Antibody Fv designs against a Bradyrhizobium PilZ domain-containing protein

Target, the PilZ domain-containing protein: MNNRIGERHEVLQAGTISFRGSAFDCTIHNISIGGANLEVGNGLKIPDSFRLLIDPEFGNRHCHVVWRKERRIGVAFD

Starting Fv (heavy chain H: and light chain L:, each numbered sequentially; target residues take no prefix): VH: EVQLVQSGAEVKKPGASVKVSCEASGYTFTSYDYNWVRQATGQGPEWMGWMDPGSGETGYAQKFQGRVTLTGDTSISTAYMELSSLRSEDTAVYYCARSEKDPRRQESYPFDLWGRGTLVTVSS VL: DIVMTQSPSILSASVGDRVTITCRASQTIWDDLAWYQQKPAEAPKLLIYKASTLQSGVPSRFSGSGSGTEFTLTISSLQPDDFGIYYCQQYLKGPFNFGQGTKVEIK

Backbone model:
């Protein structure tokens, strides 16, 4: 049985990155109470702060980028 | 008093351009984004675009891309909307409306203050 | 583009009635939904934002609910001042489209 609180889940689920009237699909590779690993499309210019919109379990969260590598973005929740 | 004051009604011929002004008073002009929305008689509002007077950044609905230009003049606290190549279908009331901005949170906000509208009539 | 669809198009009600207007988004907008009231020859007036937050100065008989794709505006006891056209608007992603409107008529 998975415990979602306090544990990072490998989820591969859809999410949405939202900032200032823009919204882009992303893939959430894993997520915890403190942050997430996101995959975005090539060539997207994602700002250092944005809203991550996800399922009702995690809701929507403001977050900031802590690392970037190729199409992956590591974020911390504010 | 906090308000947006728009320029007066315009009558234009097809193919002309119109430039509508929207002056902010009673608050700091650059603290908000400015949206332009038009409404033809008996129709719902139609969003045209937004402009950030601090940075000059704009975003346009694709329907108006290439015909609409949104600008601001911070020295007189005024936003402008210019629409070119006018057609009879552009006859409408044009509103300016402000929305809050928060660059740190990067959120979008609803339109909490509107001008009274500017009627633009395009006829032969 | 995110399409906003309202129902009903026209609603006739008596003073004191509870009135409910619905708004559907073509894709999830979470709670980035506003409601506006427009009276004849006036600009729209913001009533509710974030689906359920009442704008300052708006009477408490107005309320909103919903998230995702389905939203409602409720007027708990309709007053003569409430006739007009009501619009929903999504503000998640440009273009920030409005619904086509719901006209509320007082019998």
């Amino acid at each position: 049985m998975n415990n979602r609180i306090g544990e990072r889940h490998e989820v591969l689920q859809a999410g949405t990155i939202s900032f200032r009237g823009s919204a882009f699909d992303c893939t959430i590779h894993n997520i915890s109470i403190g942050g997430a690993n996101l995959e975005v499309g090539n060539g997207l210019k994602i700002p250092d702060s944005f809203r991550l919109l996800i399922d009702p379990e995690f809701g929507n969260r403001h977050c900031h980028v802590v690392w970037r590598k190729e199409r992956r973005i590591g974020v911390a929740f504010d | 008093e906090v308000q947006l004051v728009q320029s007066g009604a315009e009558v234009k011929k097809p193919g002309a351009s119109v430039k509508v002004s929207c002056e902010a008073s009673g608050y700091t002009f650059t603290s908000y984004d400015y949206n332009w929305v038009r409404q033809a008689t008996g129709q719902g509002p139609e969003w045209m675009g937004w402009m950030d007077p601090g940075s000059g950044e704009t975003g346009y609905a694709q329907k108006f891309q290439g015909r609409v230009t949104l600008t601001g003049d911070t020295s007189i606290s005024t936003a402008y909307m210019e629409l070119s190549s006018l057609r009879s279908e552009d006859t409408a009331v044009y509103y300016c409306a402000r929305s809050e901005k928060d660059p740190r949170r990067q959120e979008s906000y609803p339109f909490d203050l509107w001008g009274r509208g500017t009627l633009v009539t395009v006829s032969s | 583009d995110i399409v906003m669809t309202q129902s009903p198009s026209i609603l006739s009600a008596s003073v004191g009635d509870r009135v409910t207007i619905t708004c559907r988004a073509s894709q999830t907008i979470w709670d980035d939904l506003a409601w506006y009231q427009q009276k004849p020859a006036e600009a729209p007036k913001l009533l509710i934002y974030k689906a359920s937050t009442l704008q300052s100065g708006v009477p408490s008989r107005f309320s909103g609910s919903g998230s995702g794709t389905e939203f409602t505006l409720t007027i708990s006891s309709l007053q003569p001042d409430d006739f007009g056209i009501y619009y929903c608007q999504q503000y998640l992603k440009g273009p920030f489209n409005f619904g086509q409107g719901t006209k509320v008529e007082i019998k």

All structures, and every call on whether a mutation strengthened, weakened or preserved binding, were computed rather than measured.

1. L:Trp30Phe/L:Leu92Pro was expected to be a much weaker binder than the starting Fv, which served as the reference. In CDR-L1, L:Trp30 had rested against the target's Thr16 and Leu53 and hydrogen-bonded to the Ile54 backbone, while L:Leu92 in CDR-L3 only grazed the surface. The mutant could not be placed reliably, so its contacts offered no explanation.

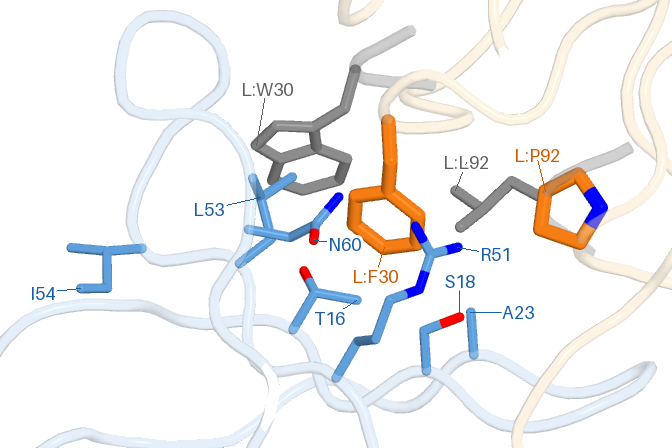
L:Trp30Phe/L:Leu92Pro near Thr16, Ala23, Leu53 and Ile54, with old side chains gray, new ones orange and target residues blue. Dashes in these pictures mark polar contacts in a single prediction; the text follows the consensus of the predictions, so the two can differ.

2. H:Arg105Pro/L:Phe96Ile was computed to be strongly unfavorable. H:Arg105 in CDR-H3 had packed against and hydrogen-bonded to His62, and L:Phe96 in CDR-L3 had covered Gly21. No dependable complex emerged. Proline may have distorted the loop, but the two mutations could not be separated.

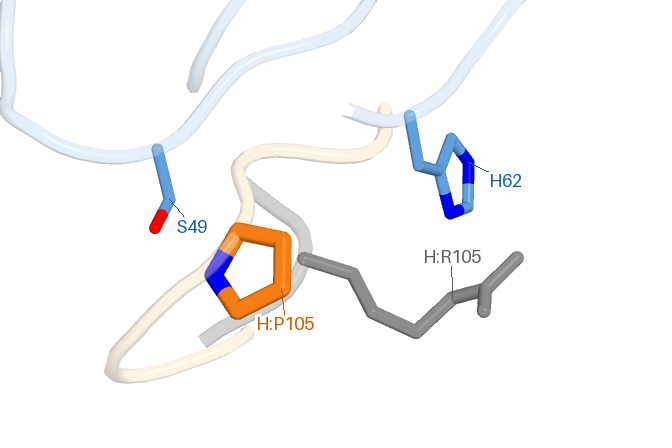
H:Arg105Pro beside Ser49 and His62.

3. H:Arg105Trp was expected to help and became the reference. Tryptophan gave up the His62 hydrogen bond but lay across Ser49, His62 and Asp78, suggesting that this patch suited a broad ring. H:Lys101 also ceased to sit near the like-charged Arg20, although H:Gln106 and H:Glu107 lost some packing.

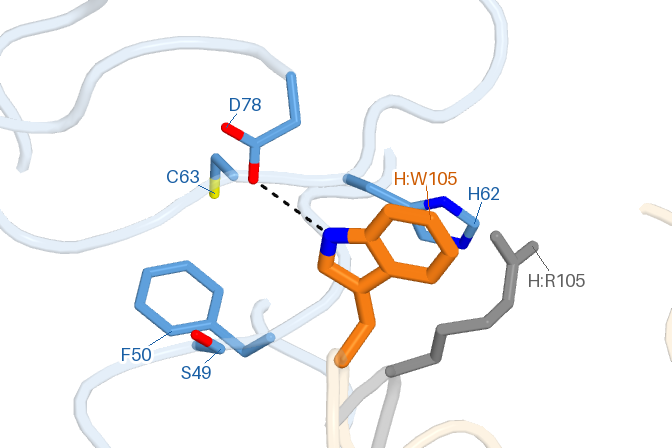
H:Arg105Trp among Ser49, His62 and Asp78.

4. Predicted binding was weaker with H:Asp52Tyr/L:Lys93Ser. H:Asp52 in CDR-H2 had formed a salt bridge with Arg20, which tyrosine merely brushed, and serine in CDR-L3 lost the lysine's packing against Ala23. H:Lys101 also approached Arg20 again. The missing charge pair seemed the likeliest cost.

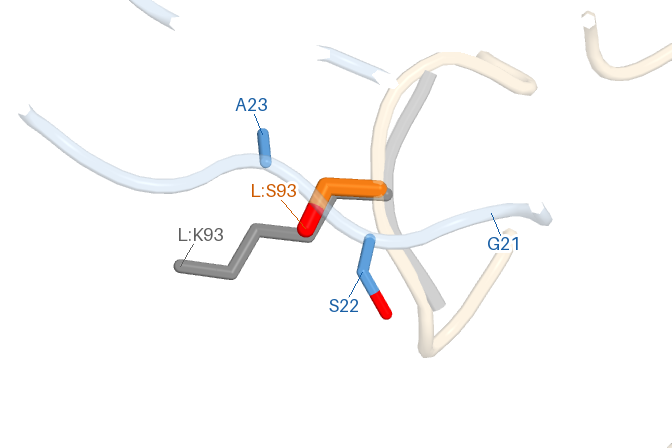
L:Lys93Ser beside Gly21, Ser22 and Ala23.

5. L:Asp32Ala was expected to hurt severely. This single CDR-L1 mutation removed the carboxylate that paired with Arg51, and the Fv no longer had a well-defined position on the target. That salt bridge therefore appeared to be an anchor.

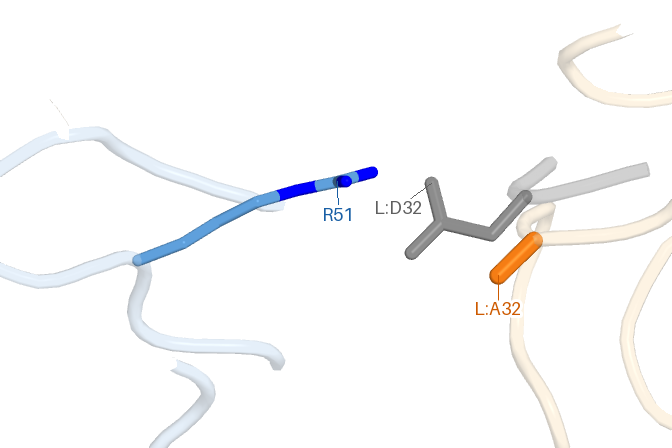
L:Asp32Ala beside Arg51.

6. H:Trp105Tyr/L:Asp32Arg gave much weaker predicted binding. Tyrosine kept the tryptophan's packing, reached Phe50 and hydrogen-bonded to Asp78, which also gained a salt bridge from H:Arg104. L:Arg32, however, set a positive charge beside Arg51. Given the alanine result, losing the acid probably outweighed those gains.

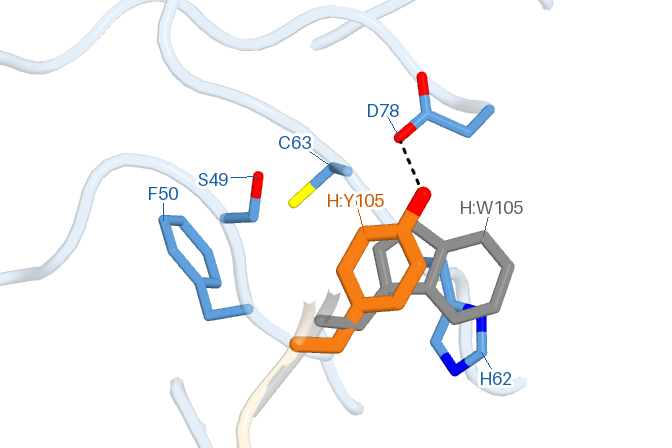
H:Trp105Tyr among Ser49, Phe50, His62 and Asp78.

7. H:Asp33Ile/H:Glu57Arg was computed to be unfavorable. Both acids, in CDR-H1 and CDR-H2 respectively, had formed salt bridges with Arg20. Isoleucine made no lasting contact, and arginine lay against Arg20 despite their like charges. H:Trp50 and H:Asp52 lost hold of Arg20 too, and a new hydrogen bond from H:Gln106 apparently could not compensate.

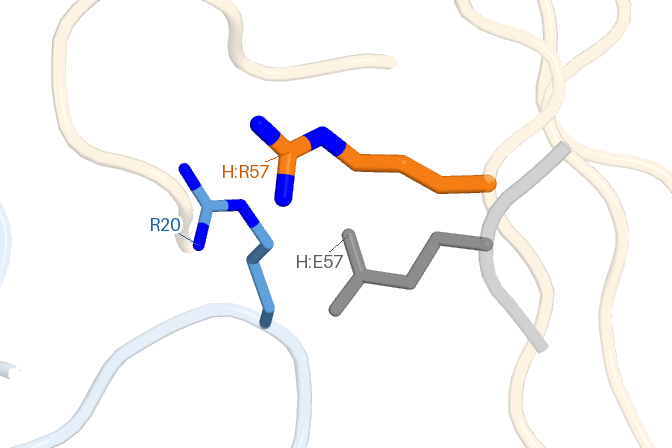
H:Glu57Arg beside Arg20.

8. H:Ser108Pro/L:Leu92Phe was expected to be a stronger binder and became the reference. In CDR-H3, proline traded serine's hydrogen bond to the Gly21 backbone for packing against Arg51. Phenylalanine settled onto Ala23 and Leu53, where leucine had made little contact. H:Gln106 exchanged its Arg20 contacts for Phe50. Better nonpolar fit plausibly explained the gain, though neither mutation was tested alone.

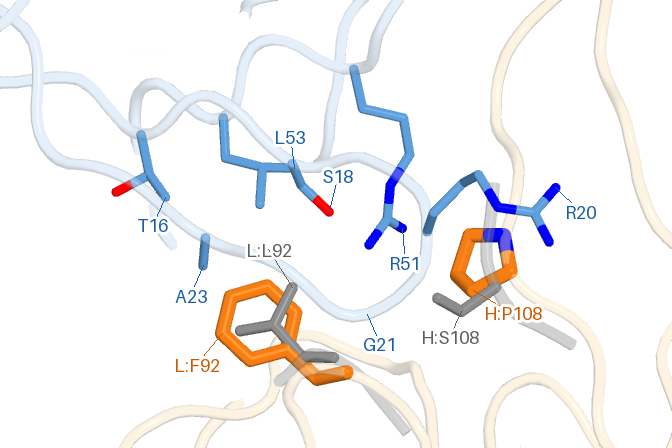
H:Ser108Pro/L:Leu92Phe near Gly21, Ala23, Arg51 and Leu53.

9. H:Gln106Ile/L:Phe92Leu was expected to hurt. Isoleucine in CDR-H3 kept glutamine's packing against Phe19 and Phe50 and added Arg20 and Ser49, while L:Leu92 held Ala23 but not Leu53. Losing the phenyl ring's reach may have been the cost, although a poorly fitting isoleucine could not be excluded.

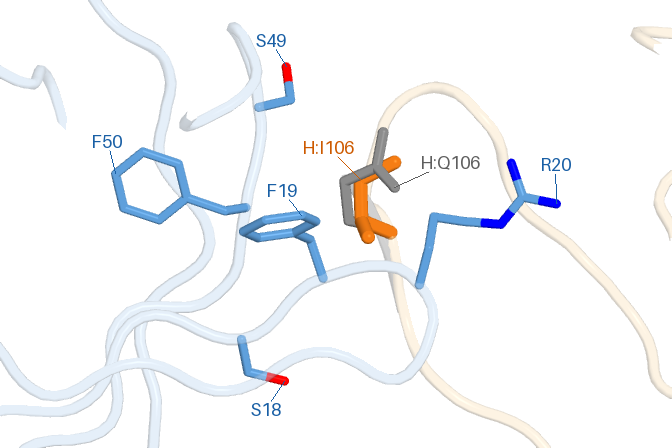
H:Gln106Ile among Phe19, Arg20, Ser49 and Phe50.

10. H:Arg104Gln/L:Gly94Tyr left predicted binding about the same and was not kept. The backbone hydrogen bonds from H:104 in CDR-H3 to Ser49 and from L:94 in CDR-L3 to Gly21 both survived, which probably explained the tolerance. Tyrosine added packing against Gly21 without evident net benefit.

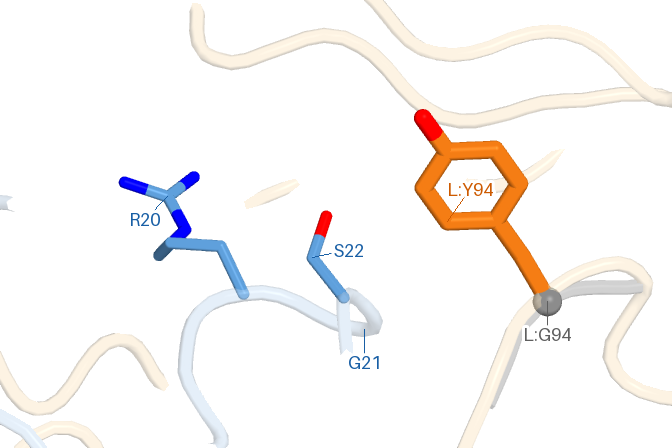
L:Gly94Tyr beside Arg20, Gly21 and Ser22.

11. H:Trp105Ser/L:Trp30Leu was computed to be highly unfavorable. Serine lost the packing against His62 and only skimmed Ser49. L:Trp30 had spanned Leu53 through Pro56, whereas leucine met just Leu53 and Asn60. Shrinking both rings probably left too little surface covered, though each one's share was unclear.

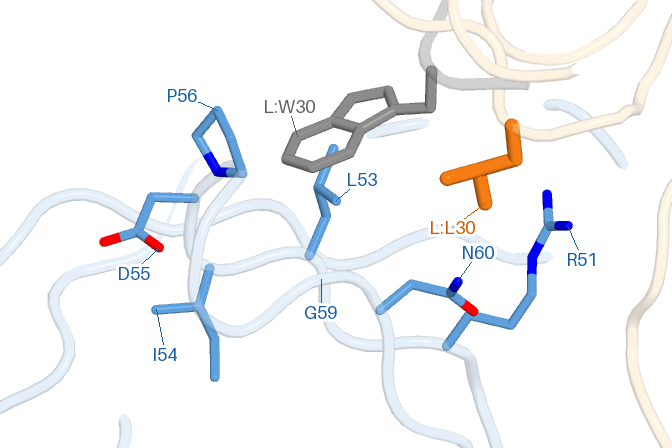
L:Trp30Leu near Leu53, Ile54, Asp55, Pro56 and Asn60.

12. Predicted binding was far weaker for H:Glu107Asn/L:Phe92Leu. H:Glu107 in CDR-H3 had made a salt bridge with Arg51 and a hydrogen bond to His62, while the shorter, neutral asparagine simply leaned on Arg51. Leucine lost the firm packing against Ala23 and Leu53. The fall exceeded that of design 9, which shared the leucine, suggesting that the glutamate mattered.

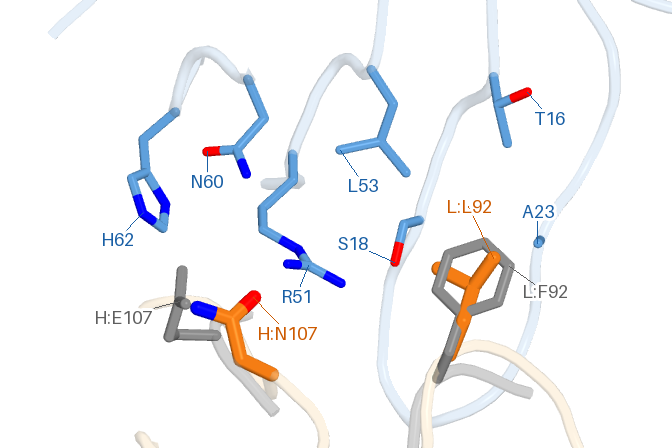
H:Glu107Asn/L:Phe92Leu near Ala23, Arg51, Leu53 and His62.

13. H:Asp33Arg/L:Phe96Val was expected to be a much weaker binder. The charge reversal removed a salt bridge with Arg20, and H:Trp50 lost its packing there too. Valine did not maintain phenylalanine's contact with Gly21. Both mutations plausibly loosened the grip on this target loop.

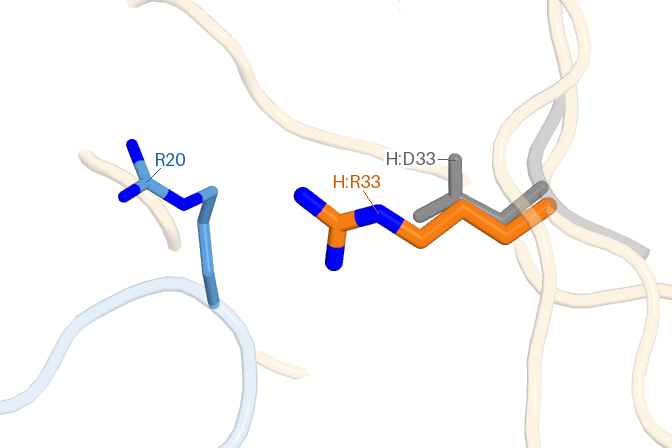
H:Asp33Arg beside Arg20.

14. H:Arg104Tyr was expected to hurt. The backbone hydrogen bond to Ser49 gave way to a glancing contact. Since glutamine had preserved that bond, the cause was more likely a bulky ring shifting the backbone than the loss of charge.

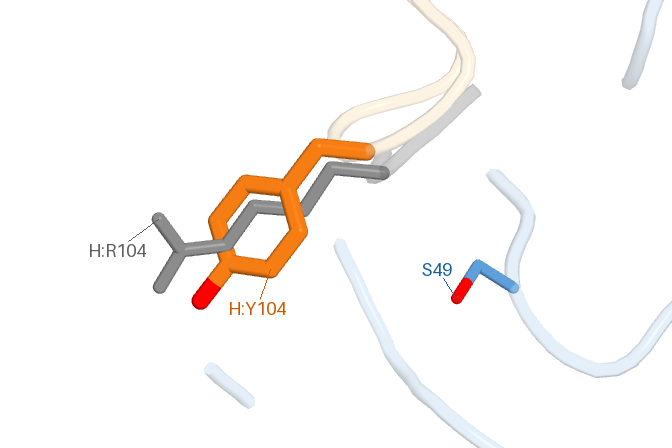
H:Arg104Tyr beside Ser49.

15. H:Trp105Ser/H:Glu107Trp was computed to be unfavorable. Serine still met His62 this time. H:Trp107 lay against Arg51 but lacked glutamate's salt bridge and its His62 hydrogen bond, and H:Pro108 lost its Arg51 packing. Bulk seemed a poor substitute for charge, although the smaller H:105 side chain may also have contributed.

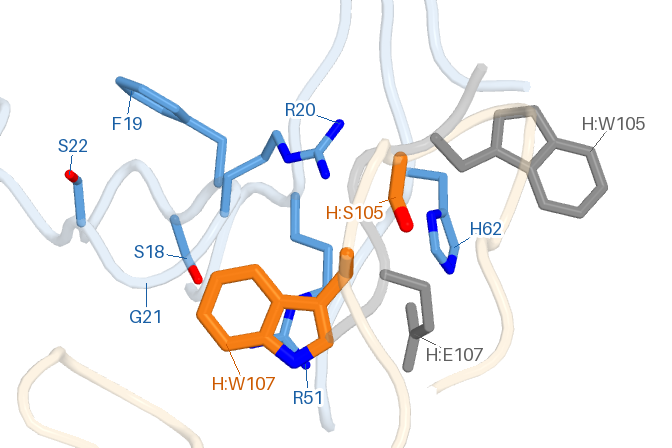
H:Trp105Ser/H:Glu107Trp near Arg51 and His62.

16. With H:Asp52Asn/L:Lys93Arg, predicted binding was much weaker. Asparagine, similar in shape to aspartate but neutral, lost the Arg20 salt bridge and found no stable partner. L:Arg93 kept its charge and packed more closely against Ala23. As in design 4, the missing acid was the likelier cause.

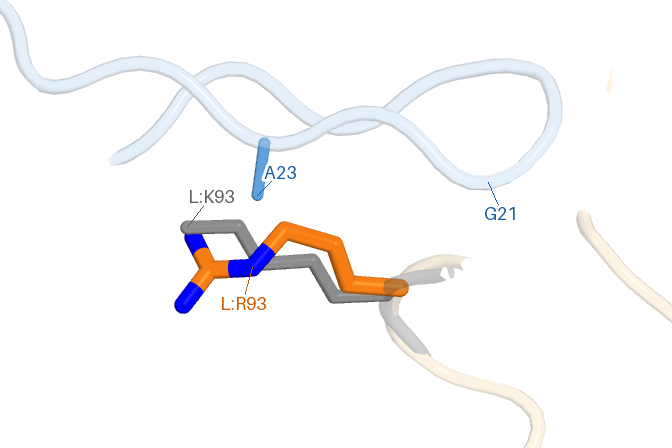
L:Lys93Arg beside Gly21 and Ala23.

17. H:Gln106Trp/L:Phe96Tyr was expected to help and became the reference. Tryptophan lay against Phe19 and Arg20 rather than Phe19 and Phe50, and the neighboring H:Trp105 gained a hydrogen bond to Asp78. Tyrosine kept the ring against Gly21 and added a hydrogen bond to its backbone. Either mutation, or both, could have supplied the gain.

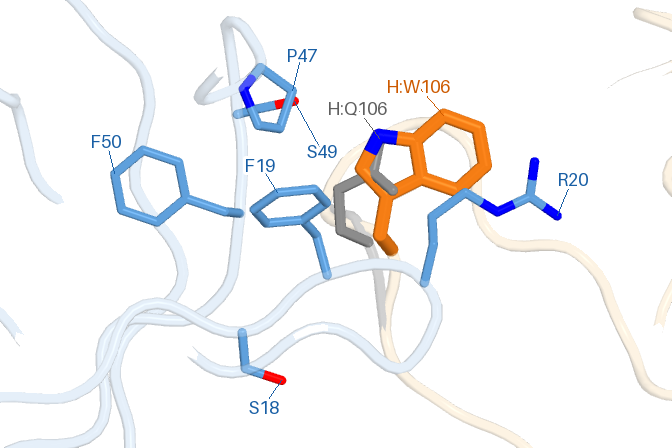
H:Gln106Trp among Phe19, Arg20, Ser49 and Phe50.

Design 17 was the best overall and was expected to be a much stronger binder than the starting Fv. It carried H:Arg105Trp/H:Gln106Trp/H:Ser108Pro/L:Leu92Phe/L:Phe96Tyr.

Final Fv: VH: EVQLVQSGAEVKKPGASVKVSCEASGYTFTSYDYNWVRQATGQGPEWMGWMDPGSGETGYAQKFQGRVTLTGDTSISTAYMELSSLRSEDTAVYYCARSEKDPRWWEPYPFDLWGRGTLVTVSS VL: DIVMTQSPSILSASVGDRVTITCRASQTIWDDLAWYQQKPAEAPKLLIYKASTLQSGVPSRFSGSGSGTEFTLTISSLQPDDFGIYYCQQYFKGPYNFGQGTKVEIK

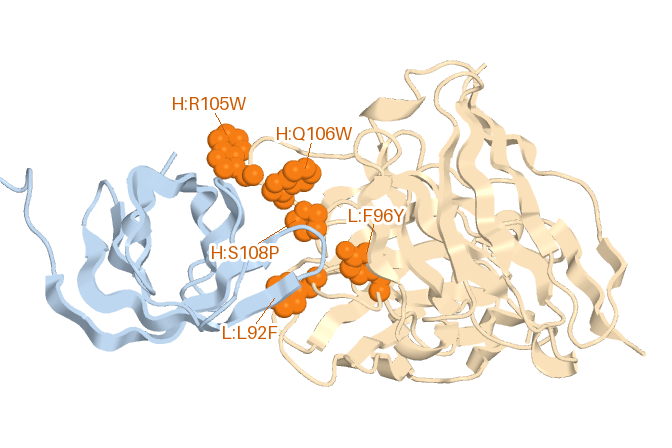
The final complex, with the target pale blue, the binder pale orange and side chains that differ from the start as orange spheres.

The predictions favored acids around two target arginines: H:Asp33, H:Asp52 and H:Glu57 at Arg20, supported by H:Trp50, and L:Asp32 and H:Glu107 at Arg51. Every design that replaced one of these acids had weaker predicted binding, although only L:Asp32 was changed alone.

Around those charge pairs, the predictions favored rings: tryptophan at H:105 against His62 and Asp78, and at L:30 along Leu53 to Pro56. H:Pro108 on Arg51 with L:Phe92 on Ala23 and Leu53 was favored as a pair, as was H:Trp106 on Phe19 and Arg20 with L:Tyr96 on Gly21. H:104 and L:94 bonded through their backbones and tolerated glutamine and tyrosine, respectively. The changes to avoid were neutralizing or reversing the acids, putting tyrosine at H:104 and, on the evidence of paired mutations, shrinking the aromatic side chains at H:105, L:30, L:92 or L:96.